# Binding an NYN domain-containing protein with a nanobody

The target is an NYN domain-containing protein from Bacteria candidate phyla.

Target sequence: MKPFRKTKNTNIYAFIDSQNLNMGTQKMGWKMDWRRFRQMLRDKYGVTKAYMFIGHMPEYEDLYNYMHELGFLVVLKPTLETAKQKDPKEAGSKDQPGPAPKGNVDADLVLWVMKEMPNYQKAIVVSGDGDFYGLYEHLVERGKLLHIMAPNWQYSSLLKPFDKYIVRLDQMRRDLAYHDRKNRSKK

Starting nanobody (both chains are numbered sequentially): QVQLQESGGGLVQAGDSLRLSCAASGRTSGIKIMGWFRQAPGKEREFVAASISGAFYADSVKGRFTISRNNAKNTVYLQMNSLKPEDTAVYYCVAEDYYPIDSYFSESTFDYWGQGTQVTVSS

A model of the two together, with the target as the first chain:
């Protein structure tokens, strides 16, 4: 009878830019099944903690509770509409409603990747955004980047140096889609 | 499968109030969000209001319309006050069993649609 062999714990954490992921899948015509996504992170990649970064909207408490029930650690970040010291959107005259400035790097995601670094051996970052380039360089230098999970093939060309870390979630659409519009009509 | 039935539409005068109701039937336990779209003649459907934990409103109706929900009856209501001729439209009840992550509600956000009820605001 073989003795039970204790395997070494490998803590793999995922850090999820939920808006980038949600927009990236819906841009391609499908919705992420968040339960299946959390299960895939655990079963295929061994993720033990999955941080989900979502803008805080008081109207969405049920969403945040649901994500927590699925096994995400929800980190609520201020939205532009809730920021108190935000620049006034009053374009000086009356109404060029400008969108928020582009190039938003999710500072809370970067902060948590860095804060949790003593606790994980490898990190997965879920975003197709190129604004995390410096974070990826740092993680590679420390041997701590496992994957960059991009929602689709149209991820930022700034990520080309990290191609060997890229996992495309659209290639898993069959297993991850909540309502796959291509296949819905036959059932 | 969810079926939605609107009621309460009609003809009213500018400045009047009207209350729309929408009852959901079928497999309603999975519904995460209910709401309203409207379509004026010759225009695309547009978002009006949605109810989840809280409420969201299109800018054109904020302060005049109130959405509320009775979960025990699986019914959503739209109280429309200070009606204007530009509120004239077919109003559609909508529902979805998938949580939205943002506040941009398009036609594709909602899989379930009612038949629509006409609201006409004259003068």
């Amino acid at each position: 009878m073989k003795p039970f062999r204790k395997t070494k714990n490998t803590n793999i954490y995922a850090f999820i830019d939920s808006q980038n992921l949600n927009m990236g899948t819906q841009k391609m015509g499908w919705k992420m099944d968040w339960r299946r996504f959390r299960q895939m992170l655990r079963d295929k990649y061994g993720v033990t903690k999955a941080y989900m970064f979502i803008g805080h909207m008081p109207e969405y408490e049920d969403l945040y509770n649901y994500m927590h029930e699925l096994g995400f650690l929800v980190v609520l970040k201020p939205t532009l509409e809730t920021a108190k010291q935000k620049d006034p959107k009053e374009a000086g005259s009356k109404d060029q409603p400008g969108p928020a400035p582009k190039g938003n790097v999710d500072a809370d995601l970067v902060l948590w990747v860095m804060k949790e670094m003593p606790n994980y051996q490898k990190a997965i970052v879920v975003s197709g955004d190129g604004d995390f380039y410096g974070l990826y360089e740092h993680l590679v230098e420390r041997g701590k980047l496992l994957h960059i999970m991009a929602p689709n093939w149209q991820y930022s060309s700034l990520l080309k140096p990290f191609d060997k870390y890229i996992v495309r979630l659209d290639q898993m659409r069959r297993d991850l889609a909540y309502h796959d519009r291509k296949n819905r009509s036959k059932k | 499968q969810v079926q939605l039935q609107e009621s309460g539409g009609g003809l009213v005068q500018a400045g009047d109030s009207l209350r729309l109701s929408c009852a959901a039937s079928g497999r309603t336990s999975g519904i995460k969000i209910m709401g309203w779209f409207r379509q004026a003649p010759g225009k695309e459907r547009e978002f009006v209001a949605a109810s989840i934990s809280g409420a969201f409103y299109a800018d054109s109706v904020k302060g005049r319309f109130t959405i509320s929900r009775n979960n025990a009856k699986n019914t959503v209501y739209l109280q429309m006050n200070s009606l204007k001729p530009e509120d004239t439209a077919v109003y559609y009840c909508v529902a979805e069993d998938y949580y939205p992550i943002d506040s941009y509600f398009s036609e594709s956000t909602f899989d379930y649609w009612g038949q629509g009820t006409q609201v006409t605001v004259s003068s």

All structures and changes in binding described here are computed predictions, not measurements.

## Round 1: Y99H and I101K

Two mutations are made to the binder's CDR3, Y99H and I101K, and the predicted outcome is a steep decline in binding. Originally, Y99 rests against target D62, L63 and Y66, and I101 against target N22 and W34. The variant cannot be placed reliably, so its contacts are unknown. A smaller, more polar ring and a charge near tryptophan could each be costly.

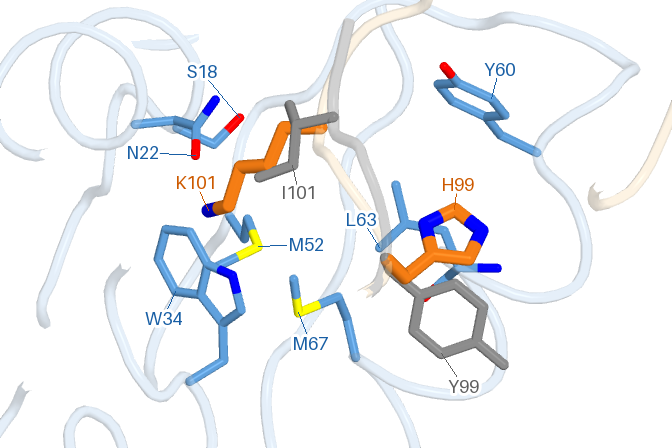
I101K and Y99H, laid onto the earlier pose near target N22, W34 and L63, with old side chains gray, new ones orange and target residues blue. These views use one predicted model apiece and draw its polar contacts as dashes; the description keeps to bonds found in a majority of the models.

## Round 2: Y98V, D102E and S103R

With Y98V, D102E and S103R, the binder's predicted hold on the target tightens. V98 still touches target K31 and Y178 but gives up the tyrosine's packing and hydrogen bonds with M32 and W34. E102 keeps a backbone hydrogen bond to target Y60 and adds a hydrogen bond to N22, plausibly through its longer reach. R103, like the serine, lies against target M57. The pose shifts, and no single mutation can be credited. All three are carried forward.

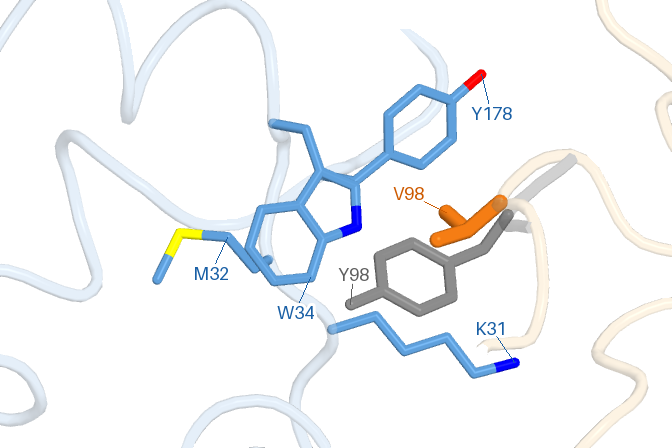
Y98V beside target K31, M32, W34 and Y178, with the old binder laid onto the new pose.

## Round 3: I52W and D59N

For the I52W and D59N variant, predicted affinity falls sharply. In CDR2, W52 keeps the isoleucine's contact with target Y60 and also reaches L63, while N59 loses an already marginal contact. The pose moves, and binder S53 and G54 lose hydrogen bonds to the backbone of target D62 and E59, respectively. The bulky indole may push the loop out of register.

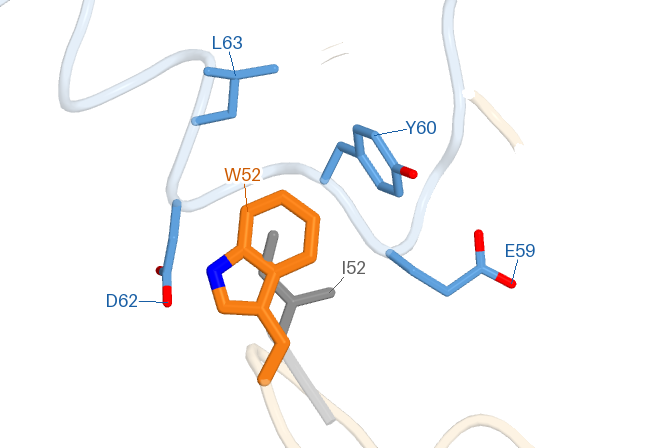
I52W among target E59, Y60, D62 and L63.

## Round 4: R103G and Y104D

R103G and Y104D render the binder neither more nor less potent in the prediction. G103 only grazes target M57 and Y60, whereas arginine packed on M57, and D104 loses the tyrosine's contact with target Q85. The pose shifts, and these contacts appear dispensable at this stage. Neither mutation is kept.

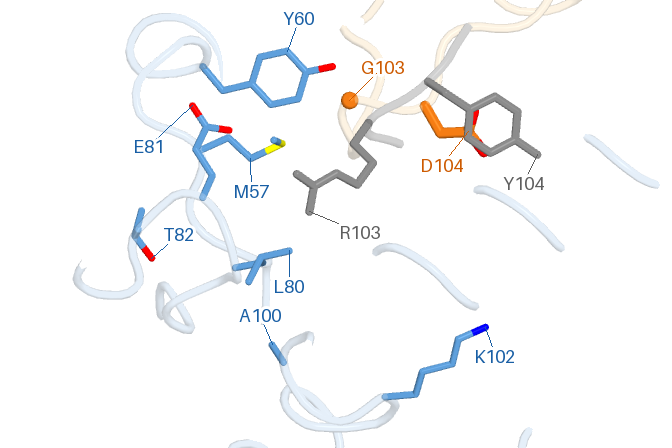
R103G and Y104D near target M57, Y60 and A100.

## Round 5: Y99W and S108E

Y99W and S108E leave the modelled hold looser than that of the best design so far. W99 meets the same target residues as tyrosine: D62, L63 and Y66. E108 loses the serine's backbone hydrogen bond to target K31 and merely brushes Q26, K31 and R181. That lost bond may explain the decline, although the larger ring could also fit less well.

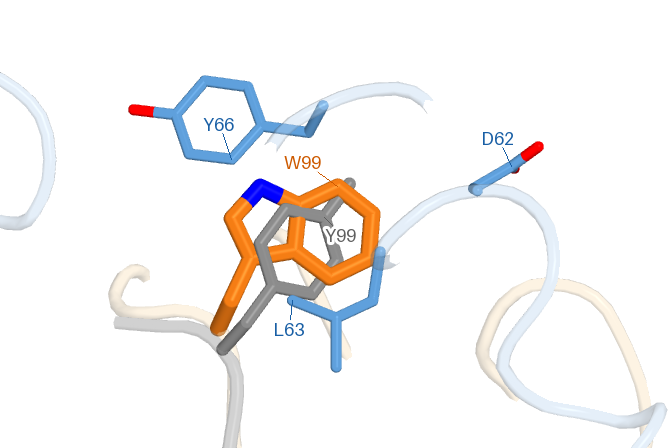
Y99W against target D62, L63 and Y66.

## Round 6: D59S, D97E and S108P

D59S, D97E and S108P are expected to leave the complex about as stable as before. Binder position 59 remains at the fringe of the interface. E97 still leans on target Y178 but loses the aspartate's hydrogen bond to it, and P108 preserves the backbone bond to target K31. The bond from position 97 seems expendable, and the best design so far stands.

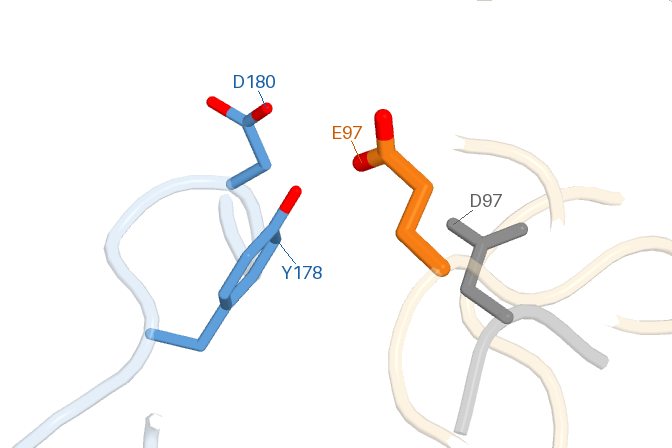
D97E beside target Y178 and D180.

## Round 7: D59Y and E96D

The binder receives D59Y and E96D, and predicted binding improves. Where D59 scarcely reached the target, Y59 lies along target D95, Q96 and P97 and hydrogen-bonds to D95 through its backbone. Binder F47 and S60 also engage this loop. D96 retains the salt bridge to target K31, with less packing. The newly engaged loop is the likeliest source of the gain, since an aromatic ring offers broad surface without adding negative charge near D95. Both mutations are carried forward.

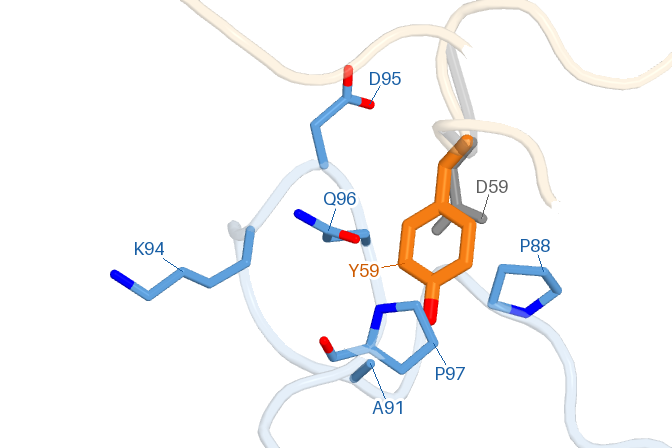
D59Y beside target D95, Q96 and P97, with the old binder laid onto the new pose.

## Round 8: Y59F and D111Q

With Y59F and D111Q, the computed hold loosens. F59 reproduces the tyrosine's contacts with target D95, Q96 and P97. Neutral Q111, however, trades the aspartate's salt bridge with target K31 for packing on R181. This points to the lost charge more than to the lost hydroxyl, though the two are not tested separately.

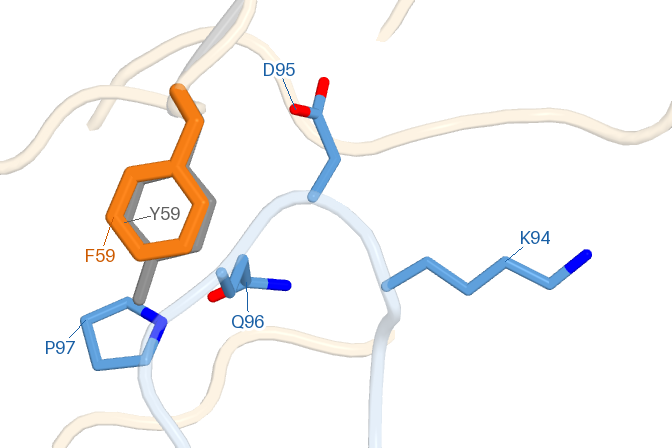
Y59F beside target K94, D95, Q96 and P97, with the old binder laid onto the new pose.

## Round 9: K32I and Y59K

For the K32I and Y59K variant, modelled affinity drops steeply. In CDR1, I32 loses the lysine's packing on target Y66. K59 stays attached to target D95 but no longer covers Q96 and P97, and binder S53 loses its bonds to the backbone of target E61 and D62. A flexible lysine seems a poor replacement for a flat ring, but several sites suffer together.

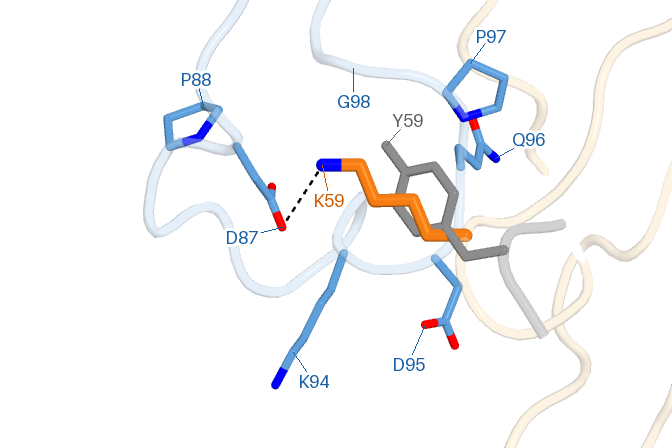
Y59K near target D95, Q96 and P97.

## Round 10: A55T and I101S

A55T and I101S make the binder far less potent in the prediction. T55, like alanine, hardly meets target E59. S101 exchanges the isoleucine's packing on target S18, N22 and W34 for a hydrogen bond to N22, while binder E102 loses its own bond to that residue. A new salt bridge from binder R103 to target E59 does not compensate. Together with round 1, this suggests that position 101 needs nonpolar bulk.

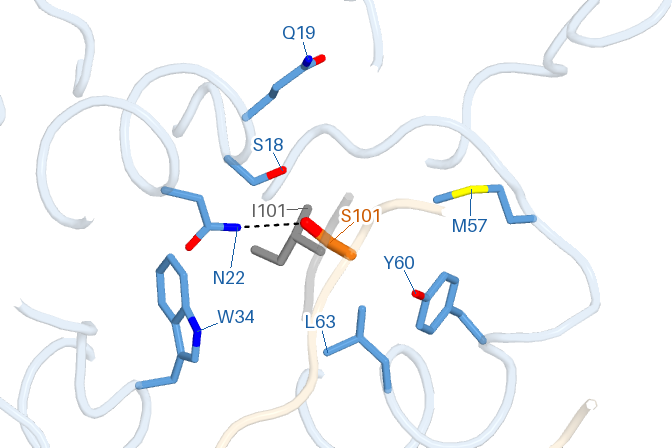
I101S among target S18, Q19, N22 and W34.

## Round 11: G54R and A55Q

G54R and A55Q leave the predicted hold much looser. R54 packs on target E59 and forms a salt bridge with E61, but the glycine's backbone bond to E59 disappears. Q55 makes no lasting contact, and binder S53 again lets go of the backbone of target E61 and D62. Complementary charge apparently cannot make up for these main-chain bonds.

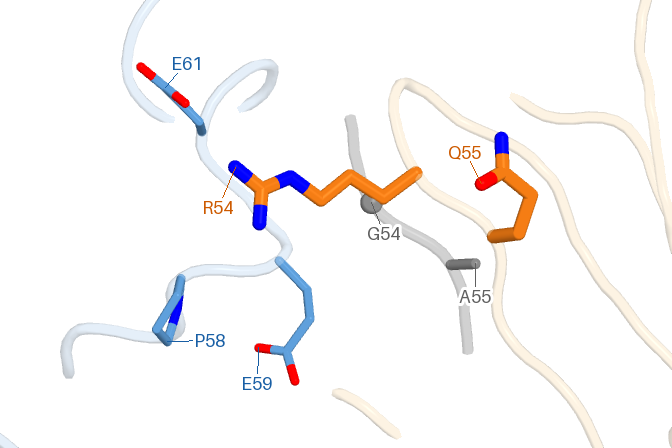
G54R and A55Q beside target P58, E59 and E61.

## Round 12: R103V and S108Y

R103V and S108Y are expected to weaken the complex. V103 keeps contact with target M57 and exchanges P97 for Y60. Y108 loses the backbone hydrogen bond to target K31 and only skims that residue. Since glycine was tolerated at position 103 in an earlier design, the lost bond is the more likely cause.

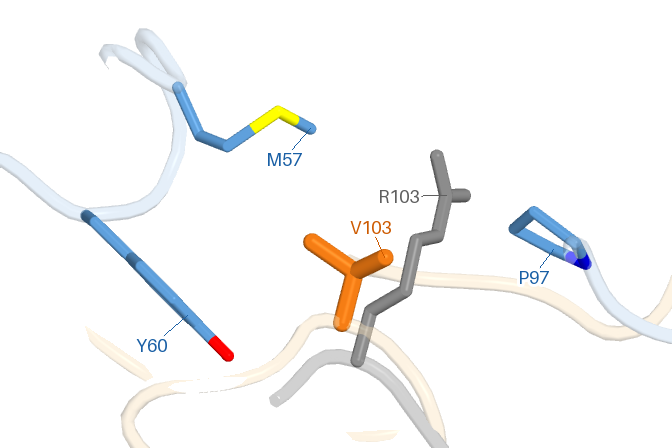
R103V among target M57, Y60 and P97.

## Round 13: Y104N and F105L

Y104N and F105L are introduced, and the predicted outcome is better binding. N104 keeps the tyrosine's contact with target Q96 but not G98, and L105 retains a backbone bond to Q96. Elsewhere, binder F47 and F56 gain packing on target P97 and binder Y57 bonds to target Q85, while binder Y59 gives up some contacts with target D95 and Q96. Smaller side chains may let this target loop settle differently. Both mutations are carried forward.

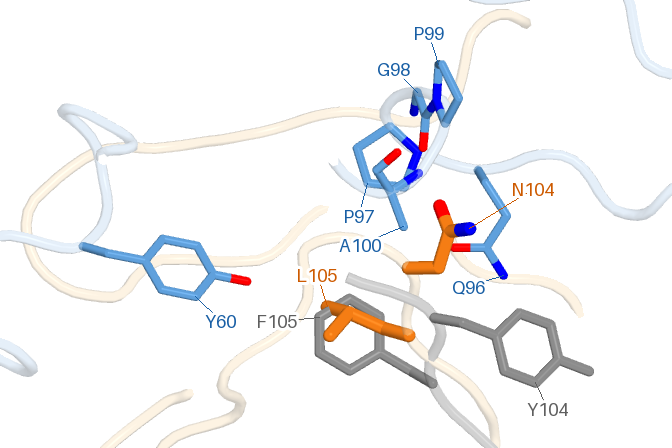
Y104N and F105L near target Q96, P97 and G98.

## Round 14: I52L, N104R and S108T

With I52L, N104R and S108T, the modelled hold slackens. L52 still touches target Y60 and R104 still touches target Q96, but T108 loses the backbone bond to target K31. The pose shifts: binder Y59 regains contacts with target D95, while binder F47 and F56 leave target P97 and binder K32 leaves target Y66. Any of these losses could contribute.

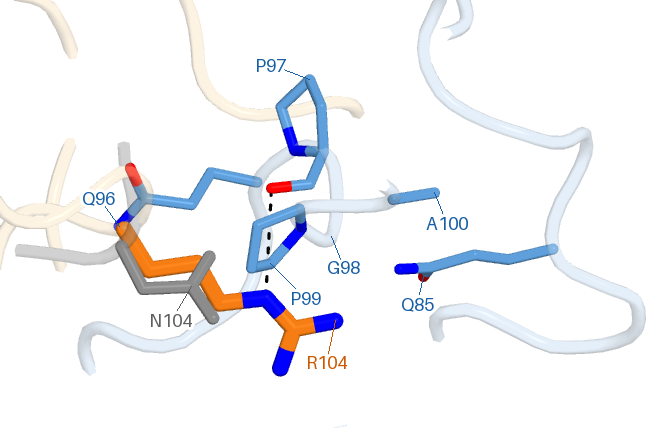
N104R near target Q85, Q96 and P97.

## Round 15: G54L and A55P

For the G54L and A55P variant, predicted affinity improves. L54 keeps the glycine's backbone bond to target E59 and adds packing on P58 and E59. P55 stays as peripheral as alanine, though proline may stiffen the turn. Comparison with round 11 suggests that a side chain at position 54 helps if the main-chain bonding survives. Both mutations are carried forward.

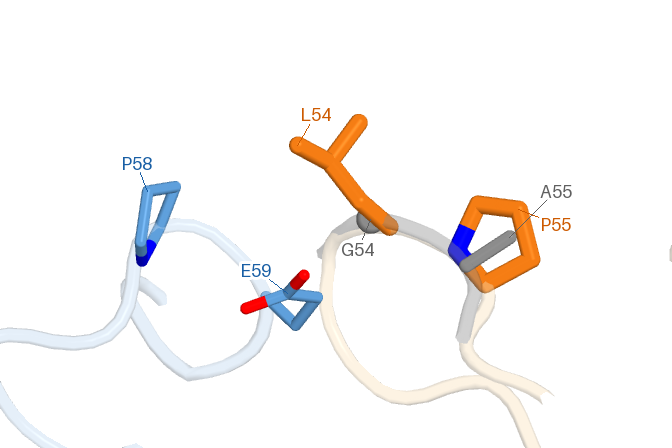
G54L and A55P beside target P58 and E59.

## Round 16: R27K and D96S

R27K and D96S render the binder less potent in the model. K27 keeps the positive charge but loses the arginine's salt bridge with target D180, perhaps for lack of reach. S96 cannot replace the aspartate's salt bridge with target K31. Two ion pairs vanish together, so their separate worth is unknown.

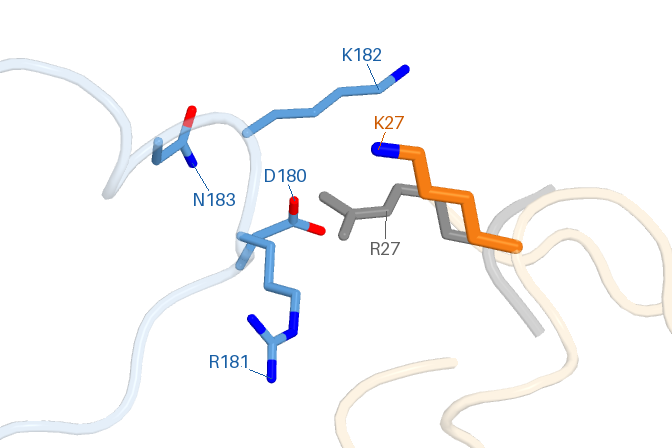
R27K near target D180, R181, K182 and N183.

## Round 17: L54V and Y99I

L54V and Y99I leave the predicted hold far weaker than that of the best design so far. No dependable pose emerges to show what becomes of L54's contacts with target P58 and E59, or Y99's with target D62, L63 and Y66. The same happened with histidine at position 99, hinting that this site needs a large aromatic side chain.

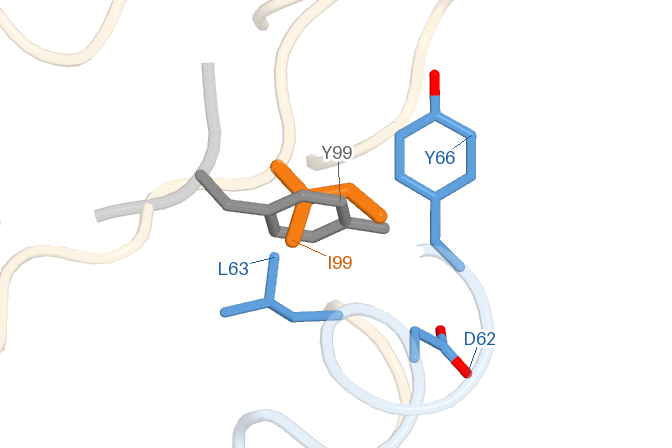
Y99I near target D62, L63 and Y66.

## Round 18: S53G and Y99F

S53G and Y99F are expected to weaken the complex greatly. F99 keeps the tyrosine's packing partners. G53, in contrast, loses the serine's whole hydrogen-bond network with target E59, E61 and D62, and binder L54 and P100 lose packing on target P58 and Y60, respectively. The missing serine is the likelier cause, though a role for the tyrosine hydroxyl cannot be excluded.

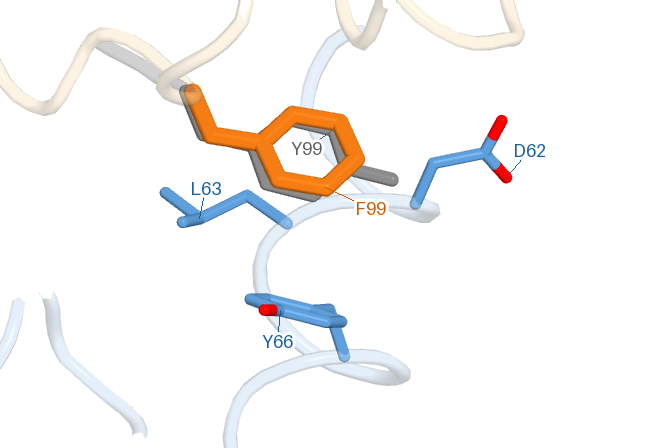
Y99F against target D62, L63 and Y66.

## The best design and what the target favors

The best design overall comes from round 15 and is predicted, with a confidently modelled interface, to bind far better than the start. It carries G54L, A55P, D59Y, E96D, Y98V, D102E, S103R, Y104N and F105L.

Final sequence: QVQLQESGGGLVQAGDSLRLSCAASGRTSGIKIMGWFRQAPGKEREFVAASISLPFYAYSVKGRFTISRNNAKNTVYLQMNSLKPEDTAVYYCVADDVYPIERNLSESTFDYWGQGTQVTVSS

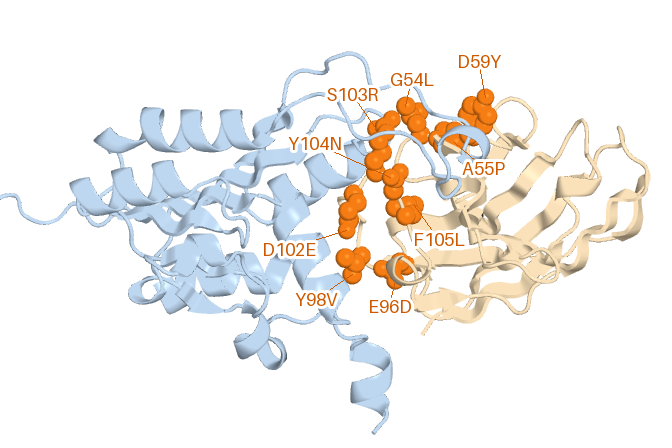
The final complex, with the target pale blue, the binder pale orange and side chains that differ from the start as orange spheres.

The predictions favor a CDR2 that hydrogen-bonds along target E59 to D62, with serine at binder position 53, isoleucine at 52, and leucine and proline at 54 and 55. In CDR3 they favor tyrosine at 99 against target L63 and Y66, nonpolar isoleucine at 101 against target W34, and glutamate at 102 reaching target N22. The target's Q85 to P97 loop is best met by an aromatic ring at binder position 59, with modest side chains at 104 and 105. Acidic binder residues at 96 and 111 suit target K31, and arginine at 27 suits target D180.

The predictions disfavor a bulky ring at binder position 52, a charged or small polar residue at 101, replacement of Y99, and loss of the acids facing target K31. Glutamate, tyrosine and threonine at binder position 108 also accompany declines. Because mutations always came in groups, these preferences remain inferences. One recurring lesson is to avoid gaining a side-chain contact at the cost of CDR2's hydrogen bonds to the target's backbone.